Reading a minibinder's interface with a bacterial ATPase

A tryptophan sits in an otherwise polar loop at the edge of a binding site on our target, an ATPase from Gammaproteobacteria. Beside it, target helices offer proline, leucine and valine side chains, bordered by glutamines. The structures and binding effects described here may be plausible, but all are computed and none is measured.

The target sequence: MIRAWMTTLAIAAAAPTVSAEVVQSSPAGVTLQHRYDIDAAPAEAWQVLIHPESWWPQDHNWSGDSSNMSLAPEAGGCFCEQWDGGSVEHGRVVFAIAPRLLRFEGALGPLQEMAVSAVLTVSLEPTESGTKAVVTYRISGDASHAVDQLAPVVDQVVGQQYGAFAAHASRDRK

The starting binder, 71 residues long: DVERLRELLREAREIIEDDPPNATYKLFQVAVAAQMYLSSSGSGGGDDDDEEAREIIREVQDLMDEAERRR

This is the structural model for those sequences.
């Protein structure tokens, strides 16, 4: 097509620009990165980010109810789920500088059983129209775990989780 | 056990169109369990069961790709 790239992407209007990208992948380690444009200032996006009970997908938990989740945005703070039946540490916050950067250590979901190390970082950068959020998830462990085989499914799960964050943060703005 | 993983995979396929986040999370659980099975069997585990676990992981990926295309 003479003007095939006049619109940045192909005719499939649901462009293959998935916010989920596998940046690096090997049996011993995977890095995933997702980018979102949020129609809210960084301080407002931050307030949504630190309340996962409001946006985390309802089926992405252990208790059956994501309203049981919480996040303490301070070094040593818990990203936790707690209910009458038990408790789960989804991650431990290792870096929190509001409203710009949140980082936690945590092997999310079933990865917790694999004895892998994982670090999730959310950065919020101001833009003229709001915030650009960049979510980076790094998983590492012994090569025998072959975490590269899991990269596609982890990428989609993280995309659903933080896609919900970005949608919720934008929906709260007028 | 790989038979249990096949059951969970079938359940995820049944709901993937109506409840993609739930289906995706079930597929995540299946893929991790299959990969842990392969990791624990080492180099000399049962070849049939190892191949079944590898096929389960490939099927998870195919289902994920199918679900993404429907978005």
């Amino acid at each position: 097509m003479i003007r095939a790239w006049m619109t940045t992407l192909a005719i499939a209007a649901a462009a293959p620009t998935v916010s989920a990208e596998v940046v690096q992948s090997s049996p011993a380690g995977v890095t995933l990165q997702h980018r979102y444009d949020i129609d809210a200032a960084p301080a407002e996006a931050w307030q949504v980010l630190i309340h996962p009970e409001s946006w985390w997908p309802q089926d992405h938990n252990w208790s059956g109810d994501s309203s049981n989740m919480s996040l303490a945005p301070e070094a040593g703070g818990c990203f936790c789920e707690q209910w009458d039946g038990g408790s789960v540490e989804h991650g431990r916050v290792v870096f929190a500088i509001a409203p710009r950067l949140l980082r936690f250590e945590g092997a999310l979901g079933p990865l917790q059983e694999m004895a892998v190390s994982a670090v999730l970082t959310v950065s919020l950068e101001p833009t003229e129209s709001g915030t650009k959020a960049v979510v980076t998830y790094r998983i590492s462990g012994d090569a025998s775990h072959a975490v590269d085989q899991l990269a596609p499914v982890v990428d989609q799960v993280v995309g659903q989780q933080y896609g919900a964050f970005a949608a919720h943060a934008s929906r709260d703005r007028k | 056990d790989v038979e249990r993983l096949r059951e969970l995979l079938r359940e995820a396929r049944e709901i993937i169109e109506d409840d993609p986040p739930n289906a995706t999370y079930k597929l995540f659980q299946v893929a991790v369990a299959a990969q842990m099975y392969l990791s624990s069997s080492g180099s000399g585990g049962g070849d049939d069961d190892d191949e079944e676990a590898r096929e389960i992981i490939r099927e998870v990926q195919d289902l994920m790709d199918e679900a993404e295309r429907r978005r």

The binder meets the site with its second and third helices and the loop before the second. Each mutant is built from the best binder so far, the template, and compared with it.

What happens with R to H at position 54, D to A at position 65 and A to V at position 67, all in the third helix? Predicted affinity increases, and this mutant becomes the template. H54 hydrogen bonds to the target's Q149, where arginine had no lasting contact, while A65 and V67 only graze the target. The binder's N22 also gains hydrogen bonds to the backbone of target N61 and W62. The three mutations share the credit.

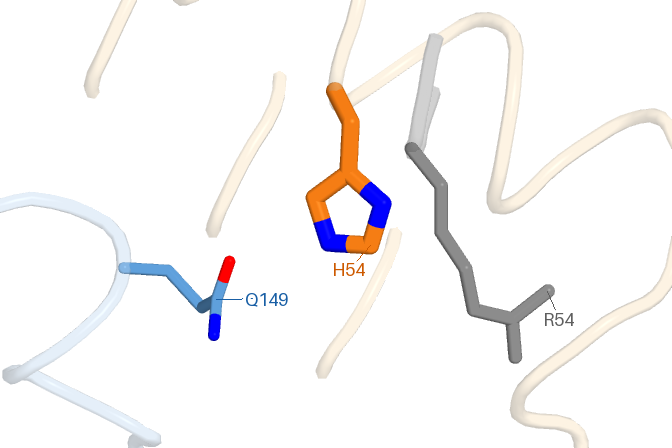
R to H at position 54 beside Q149, with the old side chain gray, the new one orange and the target blue. Dashes in these pictures mark polar contacts in a single prediction; the description keeps to bonds found in a majority of the models.

How about N to A at position 22, Y to F at position 25 and Q to L at position 35? Computed binding goes down sharply. Alanine cannot make N22's hydrogen bonds, F25 lacks the hydroxyl that reached target Q161, and leucine gives up Q35's bond to the target's H145 backbone. The binder shifts, perhaps because several polar anchors vanish together.

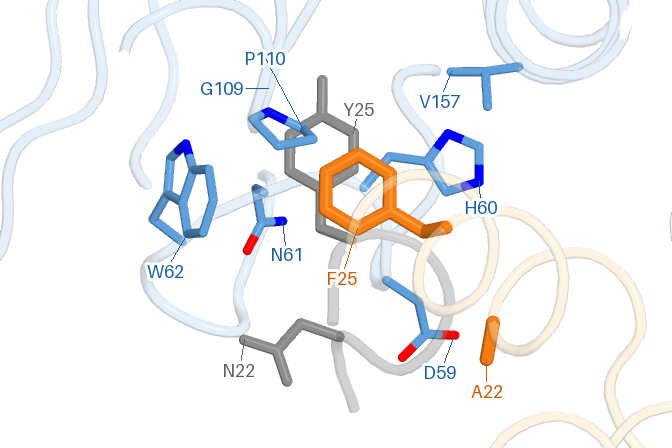
Y to F at position 25 and N to A at position 22, near target D59 to W62, G109 and P110.

What if Y to F at position 25 comes with A to L at position 31 and M to V at position 64? The mutant is inferior by the score. L31 adds target L150 to its contact with V153, and V64 moves toward P152 and V153. The binder again settles differently, with F25 leaving target N61 and W62. The bulkier leucine may be displacing the helix.

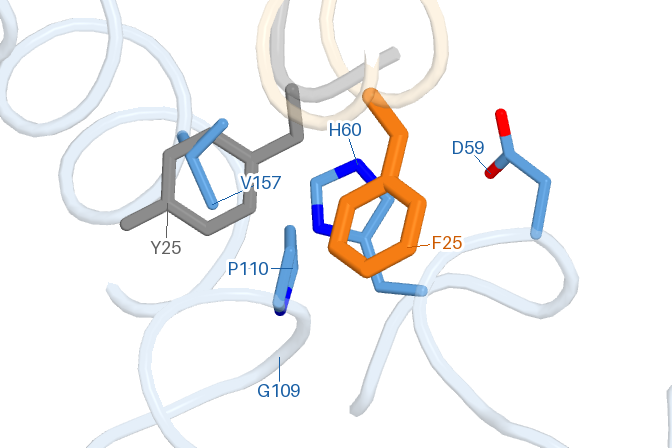
Y to F at position 25, with the old binder overlaid on the new pose, near target D59, H60, P110 and V157.

And Y to F at position 25 with I to V at position 57 and A to N at position 65? Predicted affinity is essentially unchanged, so the template stays. F25 loses the Q161 bond but keeps the ring's contacts with target H60, N61, W62 and G109. V57 rests against target P152 and V153, and N65 hydrogen bonds to Q156. The hydroxyl looks dispensable, unless these new contacts are compensating.

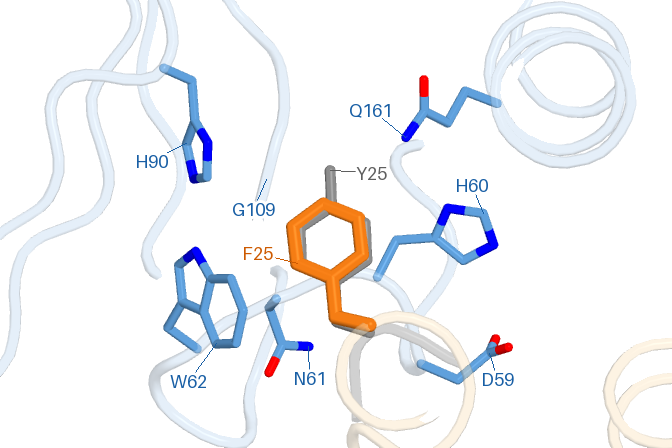
Y to F at position 25 among target D59 to W62, G109 and Q161.

What follows from N to I at position 22, Y to R at position 25 and E to N at position 68? Predicted affinity decreases steeply. I22 cannot hydrogen bond to the target loop through its side chain, and R25 bonds to the D59 backbone without replacing the ring's packing. N68 keeps a bond to target Q160 and adds Q156, so the damage probably lies at the other two positions.

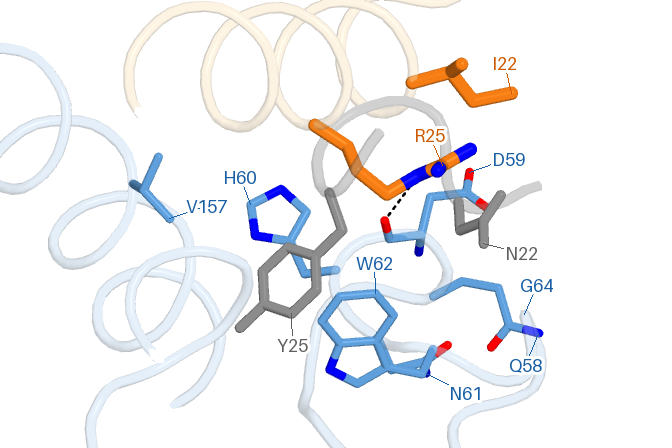
Y to R at position 25 and N to I at position 22, beside target Q58 to W62 and G64.

What does P to Y at position 21 do alone, in the binder's loop? Computed binding holds about level, and the mutation is not kept. Proline lay against target G64, whereas tyrosine meets P57 and Q160 and makes a backbone bond to H60. The binder's N22 loses its bonds to N61 and W62, suggesting that other contacts can stand in for them.

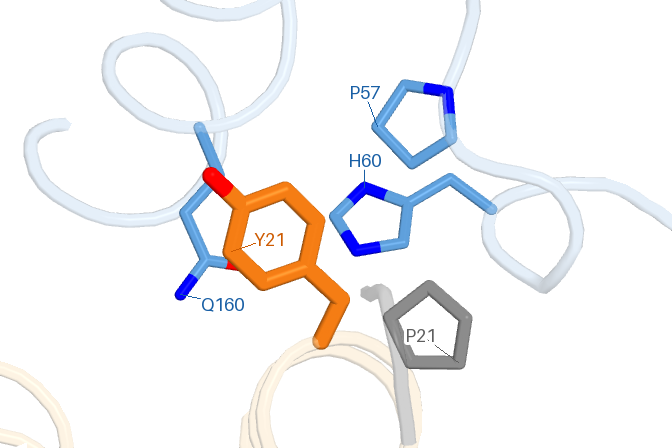
P to Y at position 21, with the old binder overlaid on the new pose, near target P57, H60 and Q160.

How does the binder take P to K at position 21, N to Y at position 22 and Q to I at position 35? Computed binding goes down. K21 stays against target G64, but Y22 swaps hydrogen bonds for packing on S63 and G64. I35 still touches target Q149 and L150, yet cannot bond to H145. Packing seems a poor substitute for the lost amides.

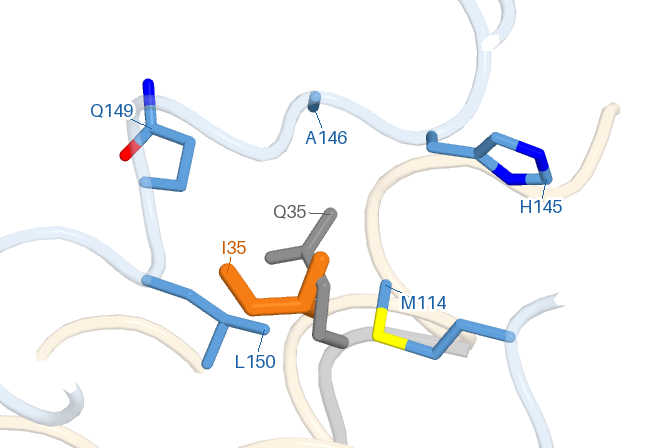
Q to I at position 35 near target H145, A146, Q149 and L150.

What about M to Y at position 36, in the second helix? Predicted affinity decreases. Methionine lies against target E113 and M114, while tyrosine only brushes E113, and contacts in the binder's loop rearrange too. With just one mutation the cause is clear, and a flexible chain probably fits here better than a rigid ring.

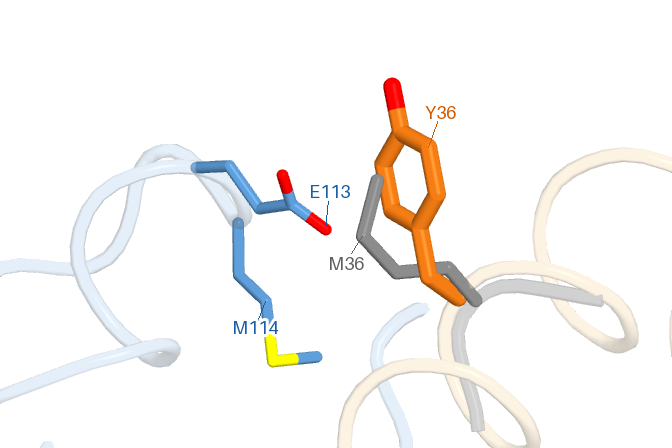
M to Y at position 36 beside target E113 and M114.

Where do N to D at position 22, Q to R at position 61 and A to G at position 65 lead? This mutant is far inferior by the score. Aspartate lacks the amide that can donate a hydrogen bond, and it places negative charge near target D59. R61 keeps glutamine's contacts with target P152, V153 and Q156. G65 remains marginal, though glycine may loosen the helix, and the binder's H54 and E68 both lose hydrogen bonds.

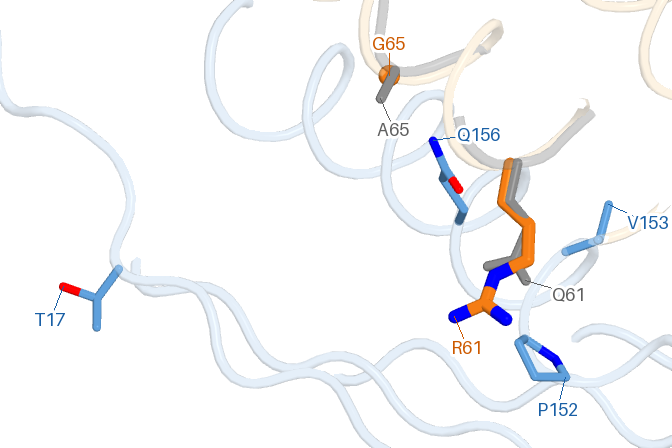
Q to R at position 61 and A to G at position 65, near target P152, V153 and Q156.

What comes of Y to E at position 25, S to R at position 39 and R to V at position 71? Computed binding drops a long way. E25 stays on the target loop but loses G109 and Q161, and its charge may be unwelcome near D59. R39 trades serine's bonds to the target's S144 and H145 backbone for packing there and a bond to H145. V71 gives up a salt bridge to D59.

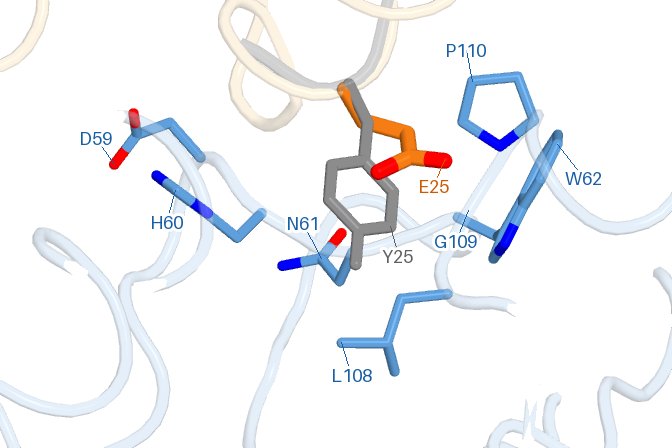
Y to E at position 25 near target D59 to W62 and G109.

What about F to E at position 28, A to E at position 31 and Q to L at position 35? The mutant is much inferior by the score, and no reliable bound arrangement emerges. In the template, F28 nestles among target P110, L111, V153, V154 and V157, A31 touches V153, and Q35 bonds to H145. Burying charges on so oily a patch is probably too costly.

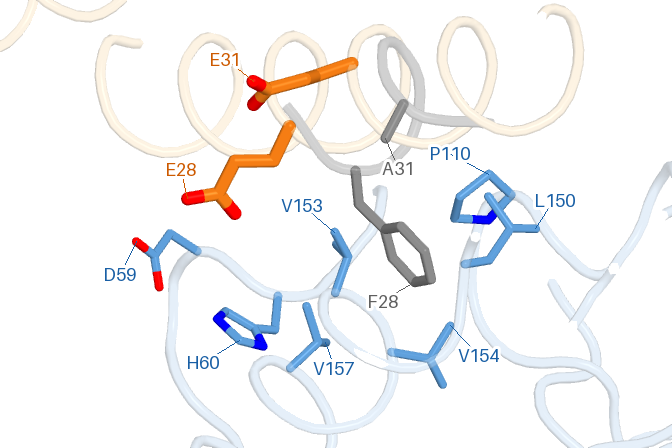
F to E at position 28 and A to E at position 31, near target P110, L150, V153, V154 and V157.

How do A to L at position 31, V to A at position 32 and Q to Y at position 35 fare? Predicted affinity decreases. L31 again reaches target L150, and again the binder shifts. A32 keeps P110 but loses valine's contact with M114, while Y35 hydrogen bonds to Q149 instead of H145. Redistributing bulk along this helix seems to spoil its fit.

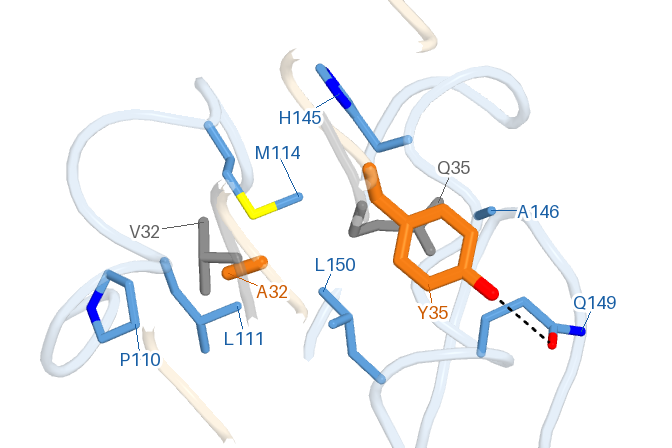
Q to Y at position 35 and V to A at position 32, near target P110, M114, H145, Q149 and L150.

Does Y to F at position 37 matter? Computed binding hardly moves, and the template stays. Although they sit in the second helix, neither ring makes a persistent contact with the target, so the hydroxyl has no partner there to lose.

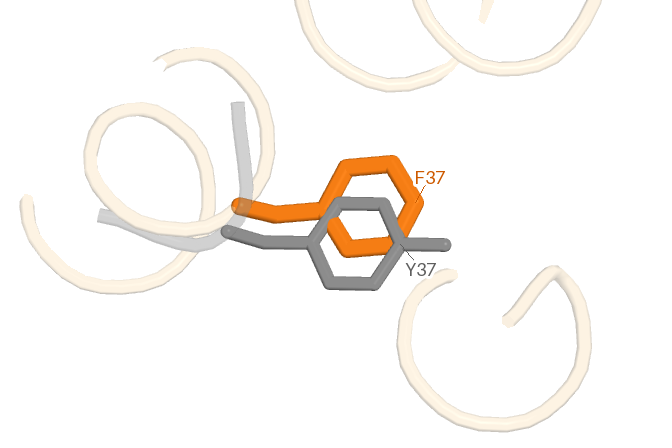
Y to F at position 37, with no target residue close enough to draw.

What does M to I at position 64 bring? The mutant is superior by the score and becomes the template. Methionine touched target Q156 and V157, while isoleucine keeps only Q156, so the contacts do not explain the gain. A stiffer side chain might cost less to hold in place.

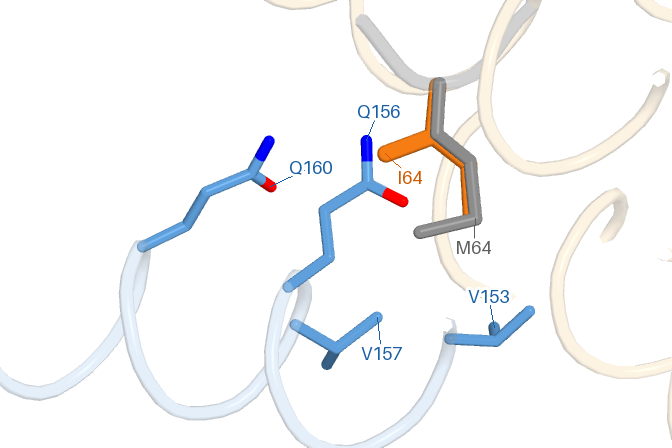
M to I at position 64 near target V153, Q156, V157 and Q160.

And what of Y to D at position 25, Q to A at position 29 and M to N at position 36? Predicted affinity decreases greatly. D25 bonds to the target's N61 backbone but loses W62, G109 and Q161. A29 also lets go of W62, and N36 exchanges packing on E113 and M114 for a bond to E113. The new hydrogen bonds apparently cannot repay the lost packing.

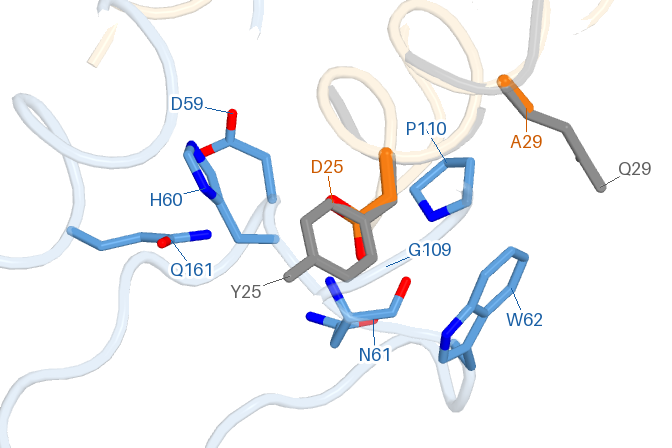
Y to D at position 25 and Q to A at position 29, near target D59 to W62, G109, P110 and Q161.

The best design carries H54, I64, A65 and V67, is superior to the start by the score, and has a confidently predicted interface.

Its sequence: DVERLRELLREAREIIEDDPPNATYKLFQVAVAAQMYLSSSGSGGGDDDDEEAHEIIREVQDLIAEVERRR

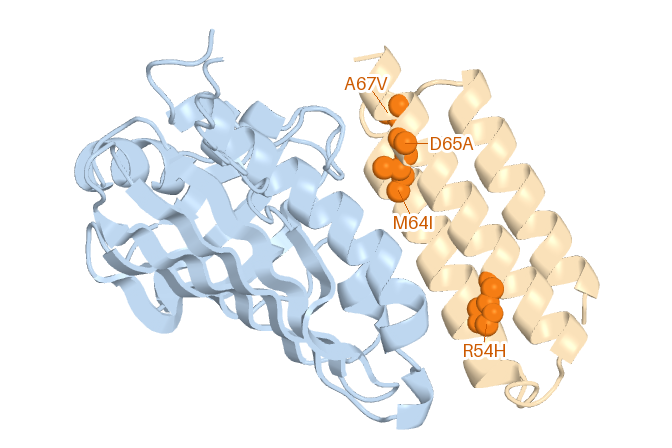
The whole complex, with the target pale blue, the binder pale orange and side chains changed from the start as orange spheres.

For this target, the predictions favor a nonpolar core: binder F28 on the patch around target L111 and V154, flanked by a small A31, V32 and a flexible M36. They favor an aromatic ring at position 25 against the target's H60 to W62, with N22 and Q35 offering amides to the target backbone. On the third helix, they favor isoleucine at position 64 and the combination of H54, A65 and V67. They disfavor charges at positions 22, 25, 28 and 31, extra bulk at 31 and tyrosine at 36, although of these only the tyrosine is tested on its own.